Side-chain swaps in a minibinder for the NrdR ATP-cone domain

The starting design is a helical minibinder of 90 residues. Its first two helices lie against a mostly helical patch on the target, the ATP-cone domain of the transcriptional repressor NrdR from Xylella fastidiosa.

Target sequence: PVIIKKDGGREAFDGRKLRTSFDRALQKRPVAEERIEMAMRAVIHRLRMAGEREVPSIVVGECVMAELRKLDHVGYVRFASVYRSFQDVAD

Starting design: MSEAEEARAKRKIKVAIEVIQEFAREAKEGKISKEELKRKASILFTYILKTFPGLSLQTIKETYEELKKLGLGEIAEGLLEVERRLKAMQ

The predicted pose of the binder on its target:
């Protein structure tokens, strides 16, 4: 899907950006690689099941936060404190 | 510690308190024990205080008072315990 950023800009969904978000949030946290991969697939699956061609970046950020809450609460605090401040999970 | 870093710490504290309030609701519902609530809060406080070792005493005091106002007095005492423990390791 195409991601509609907060400023109205558009970009194609990039799984590498998604992985970077998880990696930054979970840096030095004891979360197994396979759990991170499953969380990424869950985000991608949820976005695809919504069936929309264009997805606001805030929706992607909320999906990432939901998965991080299940994986590691420290990782969640890291991500959410940045996300709520800037509302751009790509950065 | 710079003003920018202090602001970053305060944002993380705000989110951590929100998460702790959710843990507290789960404890009231019997989904987790009070001991588990305290342990989860201690993990979050440890993360914050290790990430920001220069966090001002004023900010720590404000966080303590906010937790008490929210009815989380035991959690507020846990914050001070973590701070003392980390300070002793320096």
């Amino acid at each position: 899907p195409v991601i509609i950023k907060k400023d109205g800009g558009r970009e194609a969904f990039d799984g590498r950006k998604l992985r970077t978000s998880f990696d930054r949030a979970l840096q030095k946290r004891p979360v197994a690689e396979e759990r991170i991969e499953m969380a990424m697939r869950a985000v991608i699956h949820r976005l695809r099941m919504a069936g929309e061609r264009e997805v606001p970046s805030i929706v992607v950020g909320e999906c990432v936060m939901a998965e991080l809450r299940k994986l590691d609460h420290v990782g969640y605090v890291r991500f959410a404190s940045v996300y709520r401040s800037f509302q751009d999970v790509a950065d | 510690m710079s003003e920018a870093e202090e602001a970053r710490a305060k944002r993380k504290i705000k989110v951590a308190i929100e998460v702790i309030q959710e843990f507290a609701r789960e404890a009231k519902e019997g989904k987790i024990s009070k001991e588990e609530l305290k342990r989860k809060a201690s993990i979050l406080f440890t993360y914050i205080l290790k990430t920001f070792p220069g966090l001002s005493l004023q900010t720590i005091k404000e966080t303590y008072e906010e937790l008490k106002k929210l009815g989380l007095g035991e959690i507020a005492e846990g914050l001070l315990e973590v701070e003392r423990r980390l300070k002793a390791m320096q």

On binder helix 1, K12 packs against target S81 and hydrogen-bonds to it, while V15 rests on target V77, A80 and S81. Binder V19 meets target H73 and Y76, and binder F23 also touches that histidine. Salt bridges join binder E18 to target R84 and binder E22 to target R69. From helix 2, L44 covers target H73, V74 and V77, and Y47 lies against target V74 and R78.

All structures here, and all verdicts on whether binding rises, falls or holds, are computed rather than measured. Each step is compared with the reference, meaning the best design so far.

1. What does V15→K do on binder helix 1? Result: Predicted binding is reduced, and the starting design remains the reference. Valine sits against target V77, A80 and S81, whereas the lysine variant cannot be placed reliably. A long, charged side chain probably suits this largely nonpolar spot poorly.

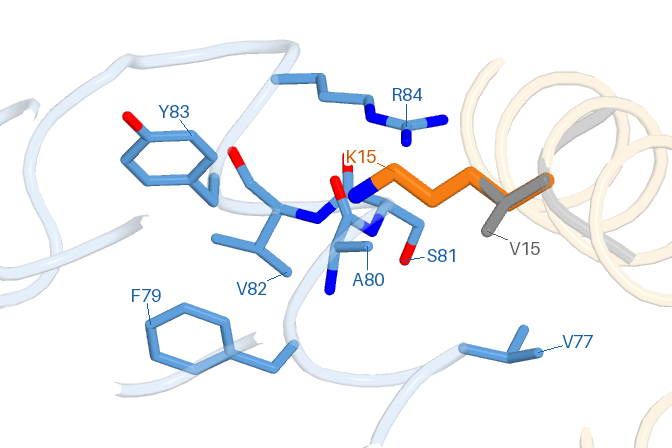
V15→K laid onto the reference pose, with the old side chain gray, the new one orange and target residues, including V77, A80 and S81, blue. Dashes in these pictures mark polar contacts in a single prediction; the description keeps to bonds found in a majority of the models.

2. How does A16→L fare, one position along the binder? Result: It ranks worse and is dropped. Alanine only grazes target V77, and with leucine no dependable binding arrangement emerges. There may be too little room for a larger side chain.

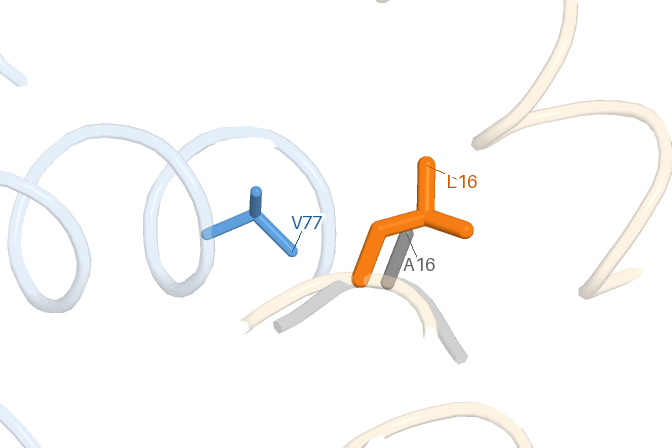
Binder A16→L beside target V77.

3. What follows from V15→N in the binder? Result: The swap is expected to reduce affinity greatly, so valine stays. The model finds no convincing fit to replace valine's packing on target V77, A80 and S81. Asparagine is close to valine in size, which suggests that nonpolar character matters here as well as bulk.

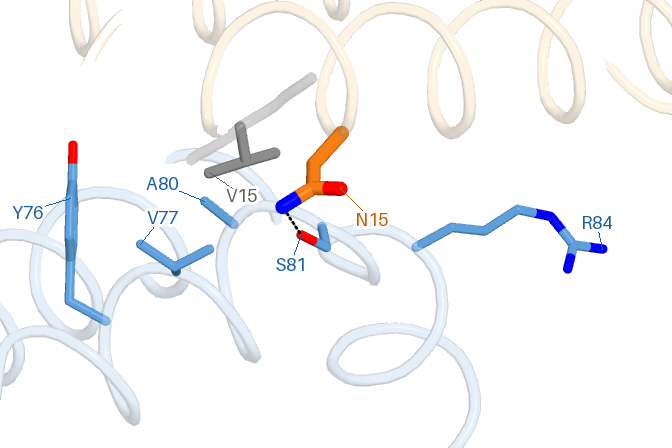
Binder V15→N with target Y76, V77, A80, S81 and R84.

4. What is the effect of K12→Q on binder helix 1? Result: Predicted binding is improved, and this variant becomes the reference. Glutamine gives up lysine's hydrogen bond to target S81 but packs against both S81 and V77. Elsewhere, binder V15 picks up target Y76, and binder L44 loses target V77. A shorter, neutral side chain may settle more easily at the edge of the nonpolar patch.

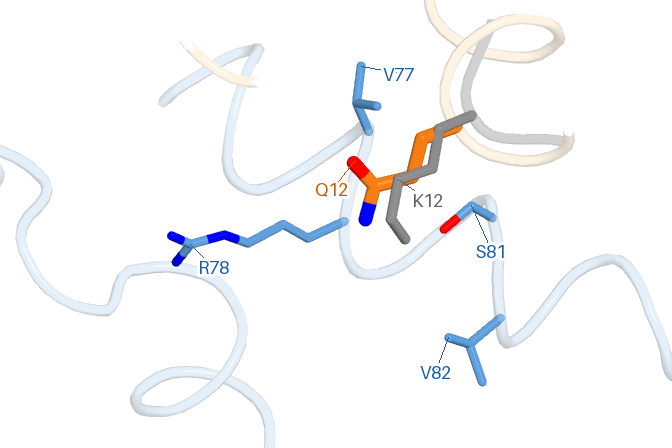
Binder K12→Q with target V77, R78, S81 and V82.

5. What happens when the binder takes V15→F, I43→M and Y47→W together? Result: The trio ranks far worse, and none is kept. In the reference, V15 contacts target Y76, V77, A80 and S81, I43 brushes target R29 and V74, and Y47 lies on target V74 and R78, hydrogen-bonding to the latter. The variant's placement is uncertain. The larger rings may crowd the interface, but no single swap can be blamed.

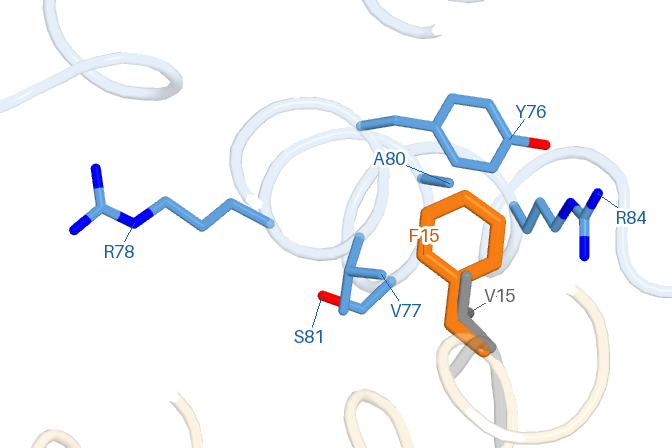
Binder V15→F laid onto the reference pose, near target Y76, V77, A80 and S81.

6. How does L44→F on binder helix 2 compare? Result: Predicted binding is sharply reduced, and leucine is retained. Leucine fits against target H73 and V74, while the phenylalanine variant has no trustworthy docked structure. Both are hydrophobic, so the ring's size or rigid shape is the likelier problem.

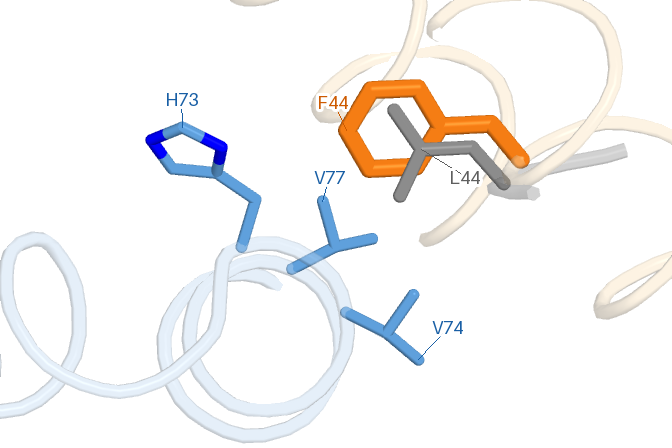
Binder L44→F with target H73, V74 and V77.

7. What comes of adding a hydroxyl to the binder with F23→Y? Result: It ranks far worse, leaving the reference as it is. Phenylalanine leans on target H73, but the tyrosine variant cannot be positioned with confidence. The hydroxyl may clash or lack a hydrogen-bond partner, though the contacts do not settle this.

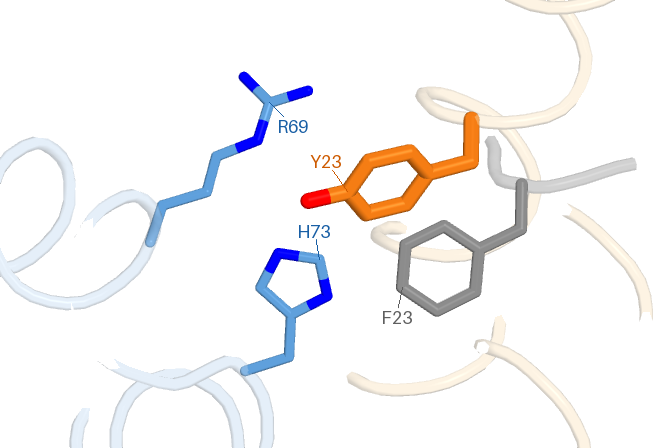
Binder F23→Y with target R69 and H73.

8. And F23→K at the same position? Result: This swap is expected to reduce affinity and is set aside. Lysine still packs against target H73. Binder K40 now touches that histidine too, and binder R11 gains a hydrogen bond to the backbone of target S81. These additions apparently fail to make up for the flat, nonpolar phenyl ring.

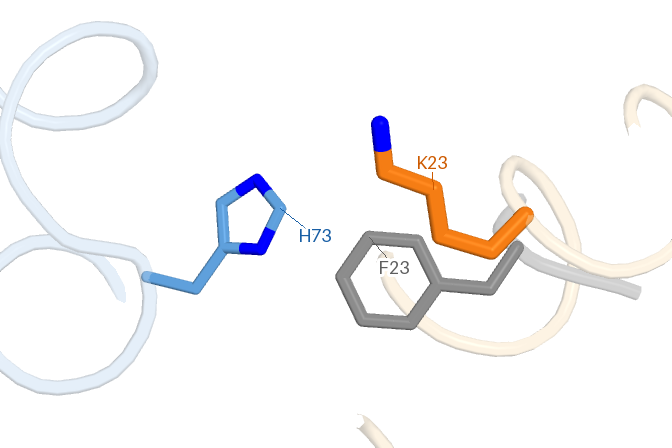
Binder F23→K beside target H73.

9. What does Q12→F do on binder helix 1? Result: The variant ranks worse, so glutamine stays. Glutamine touches target V77 and S81, whereas phenylalanine keeps S81 and trades V77 for R78. With lysine also ranking below glutamine, this position seems to prefer a neutral, polar side chain of moderate size.

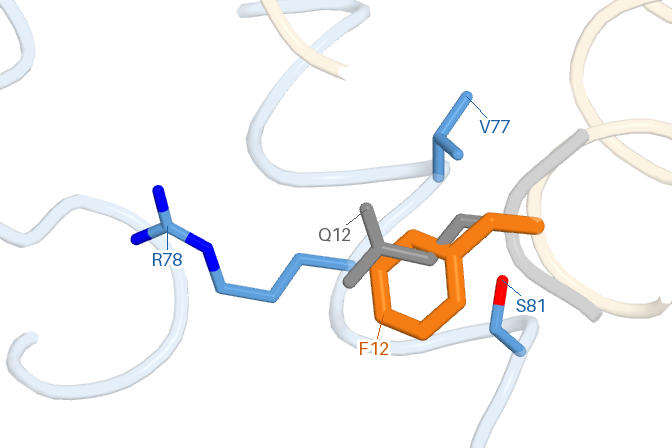
Binder Q12→F with target V77, R78 and S81.

10. How do V15→E, A16→Y and E18→F fare together on binder helix 1? Result: Predicted binding is greatly reduced, and all three are discarded. In the reference, V15 packs on target Y76, V77, A80 and S81, A16 skims target V77, and E18 pairs with target R84. The variant yields no reliable complex. Burying a charge, adding bulk and removing a salt bridge could each contribute, and this step cannot separate them.

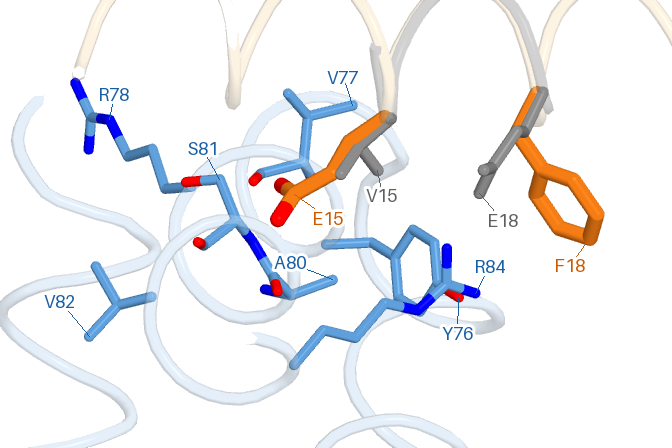
Binder V15→E and E18→F laid onto the reference pose, near target V77, A80, S81 and R84.

11. What about R11→H, earlier in the same helix? Result: It ranks far worse and is not carried forward. Arginine makes only glancing contact with target S81, yet the histidine variant has no clear placement. So slight a contact does not explain so large an effect.

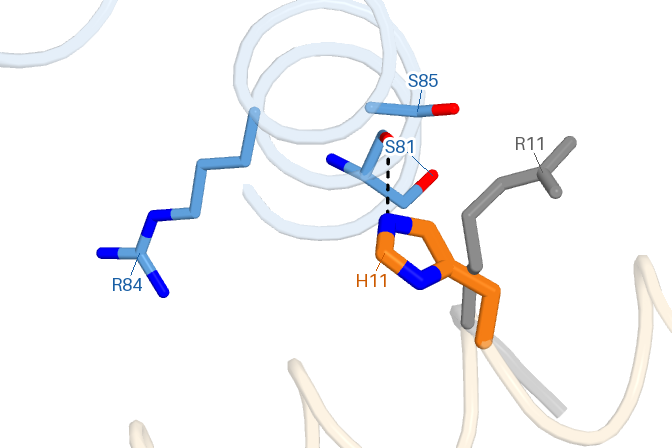
Binder R11→H with target S81, R84 and S85.

12. What follows from R8→Q on binder helix 1, with L79→F and E83→R on binder helix 4? Result: The set is expected to enhance affinity, and all three swaps enter the reference. Binder R8 has no lasting contact with the target, and Q8 only just reaches target V82. Neither helix 4 position engages the target steadily, before or after. The contacts leave the gain unexplained, and it belongs to the group as a whole.

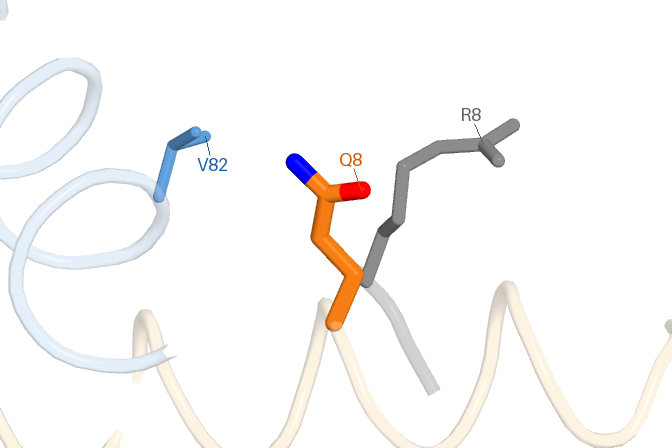
Binder R8→Q beside target V82.

13. How does the binder respond to A16→F? Result: Predicted binding is strongly reduced, so alanine remains. Its light touch on target V77 gives way to a complex that cannot be modelled with confidence. Together with leucine in step 2, this points to a space that suits only a small side chain.

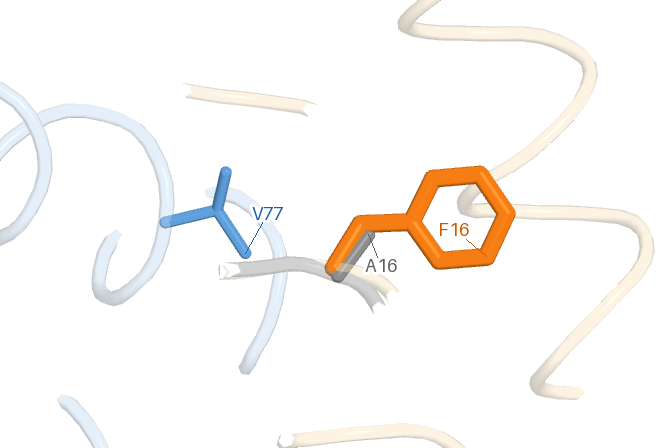
Binder A16→F beside target V77.

14. What does Y47→D do on binder helix 2? Result: It ranks far better and becomes the reference. Tyrosine packs against target V74 and R78 and hydrogen-bonds to the arginine. Aspartate keeps the V74 contact and forms a salt bridge with R78. Meanwhile, binder A16 settles onto target V77 as binder Q12 leaves it. Pairing a negative charge with the arginine is a plausible source of the gain.

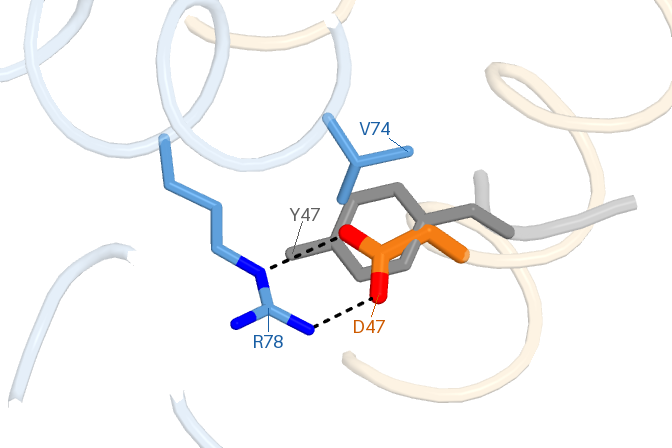
Binder Y47→D with target V74 and R78.

15. What is the combined effect of Q12→N, E22→W and L44→Y in the binder? Result: They are expected to reduce affinity substantially, and the reference stands. N12 keeps glutamine's packing on target S81 and adds a hydrogen bond to it. Y44 likewise keeps target H73 and V74 and hydrogen-bonds to the histidine. W22 lies against target R69 and Y76, but the salt bridge to R69 is gone. That loss may matter, as may a ring at position 44, given step 6, though neither is isolated here.

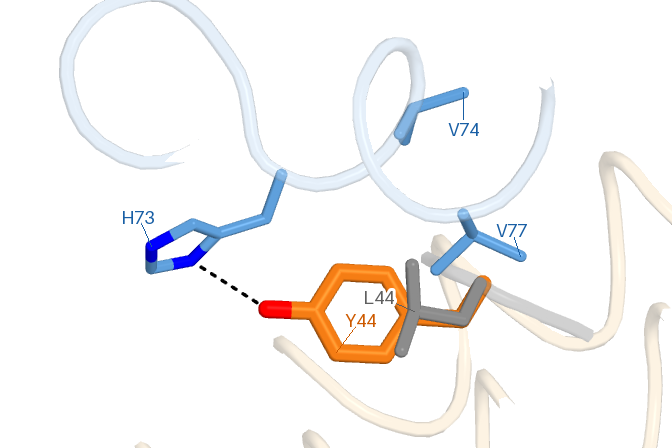
Binder L44→Y with target H73, V74 and V77.

16. How does V19→W fare on binder helix 1? Result: The variant ranks far worse, and valine is kept. Tryptophan retains valine's contacts with target H73 and Y76 and extends to target R69. Target V77 loses binder A16 and regains binder Q12. The large ring may disturb the close seating of the helix, even while reaching more of the target.

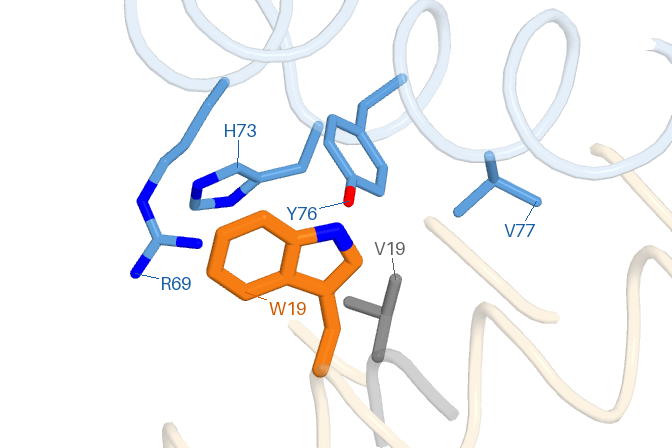
Binder V19→W with target R69, H73, Y76 and V77.

17. What happens with V15→E, F23→N and L44→N across binder helices 1 and 2? Result: Predicted binding is greatly reduced, and none is adopted. In the reference, V15 rests on target V77, A80 and S81, F23 on target H73, and L44 on target H73 and V74. No credible fit is found for the variant. Making all three polar probably strips away much of the hydrophobic contact, with each swap's share unknown.

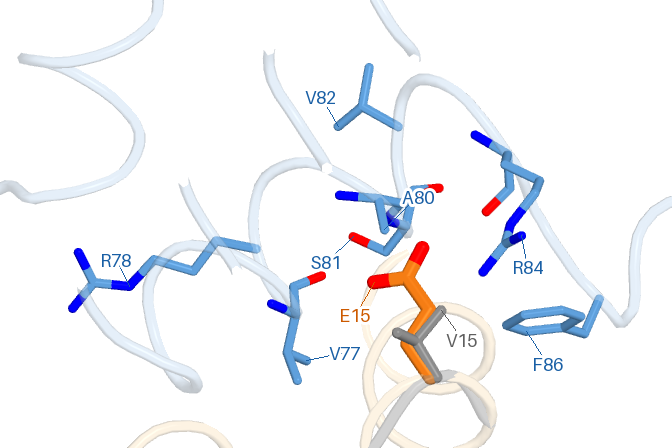
Binder V15→E laid onto the reference pose, near target V77, A80, S81 and R84.

The best design overall is the reference from step 14, carrying R8→Q, K12→Q, Y47→D, L79→F and E83→R. It ranks far better than the start, and its interface is predicted with confidence. In its final model, binder Q8 also hydrogen-bonds to target S81, and binder R11 rests against target S85.

Final design: MSEAEEAQAKRQIKVAIEVIQEFAREAKEGKISKEELKRKASILFTDILKTFPGLSLQTIKETYEELKKLGLGEIAEGFLEVRRRLKAMQ

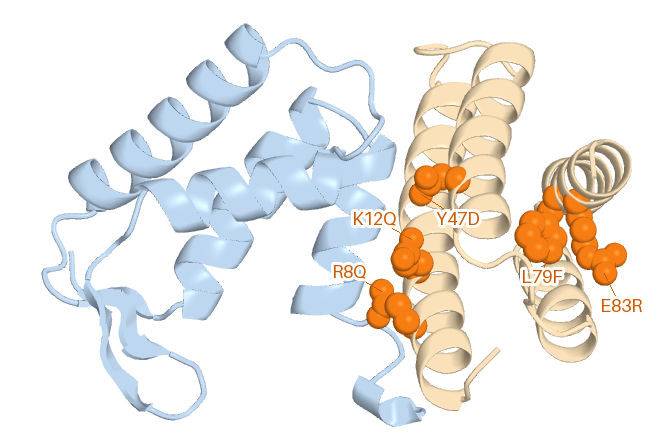
The whole final complex, with the target pale blue, the binder pale orange and the side chains that differ from the start as orange spheres.

Against this target, the predictions favor a closely fitted nonpolar center. Binder V15 covers target V77, A80 and S81, with a small A16 beside it on V77. Binder V19, F23 and L44 gather around target H73, with V19 also reaching target Y76 and L44 reaching target V74.

Around that center, they favor acidic side chains facing the target's arginines: binder E18 with R84, E22 with R69, and D47 with R78. Only the last pairing is supported by a swap made alone. Glutamine is the preferred residue of those tried at binder position 12, and arginine ranks well above histidine at 11. Binder Q8, F79 and R83 are supported only as a set.

The predictions disfavor polar or charged residues at binder position 15, extra bulk at 16 or 19, an aromatic ring at 44, and tyrosine or lysine in place of F23. Added contacts alone do not ensure better predicted binding, which seems to depend more on matching size and charge to each spot on the target.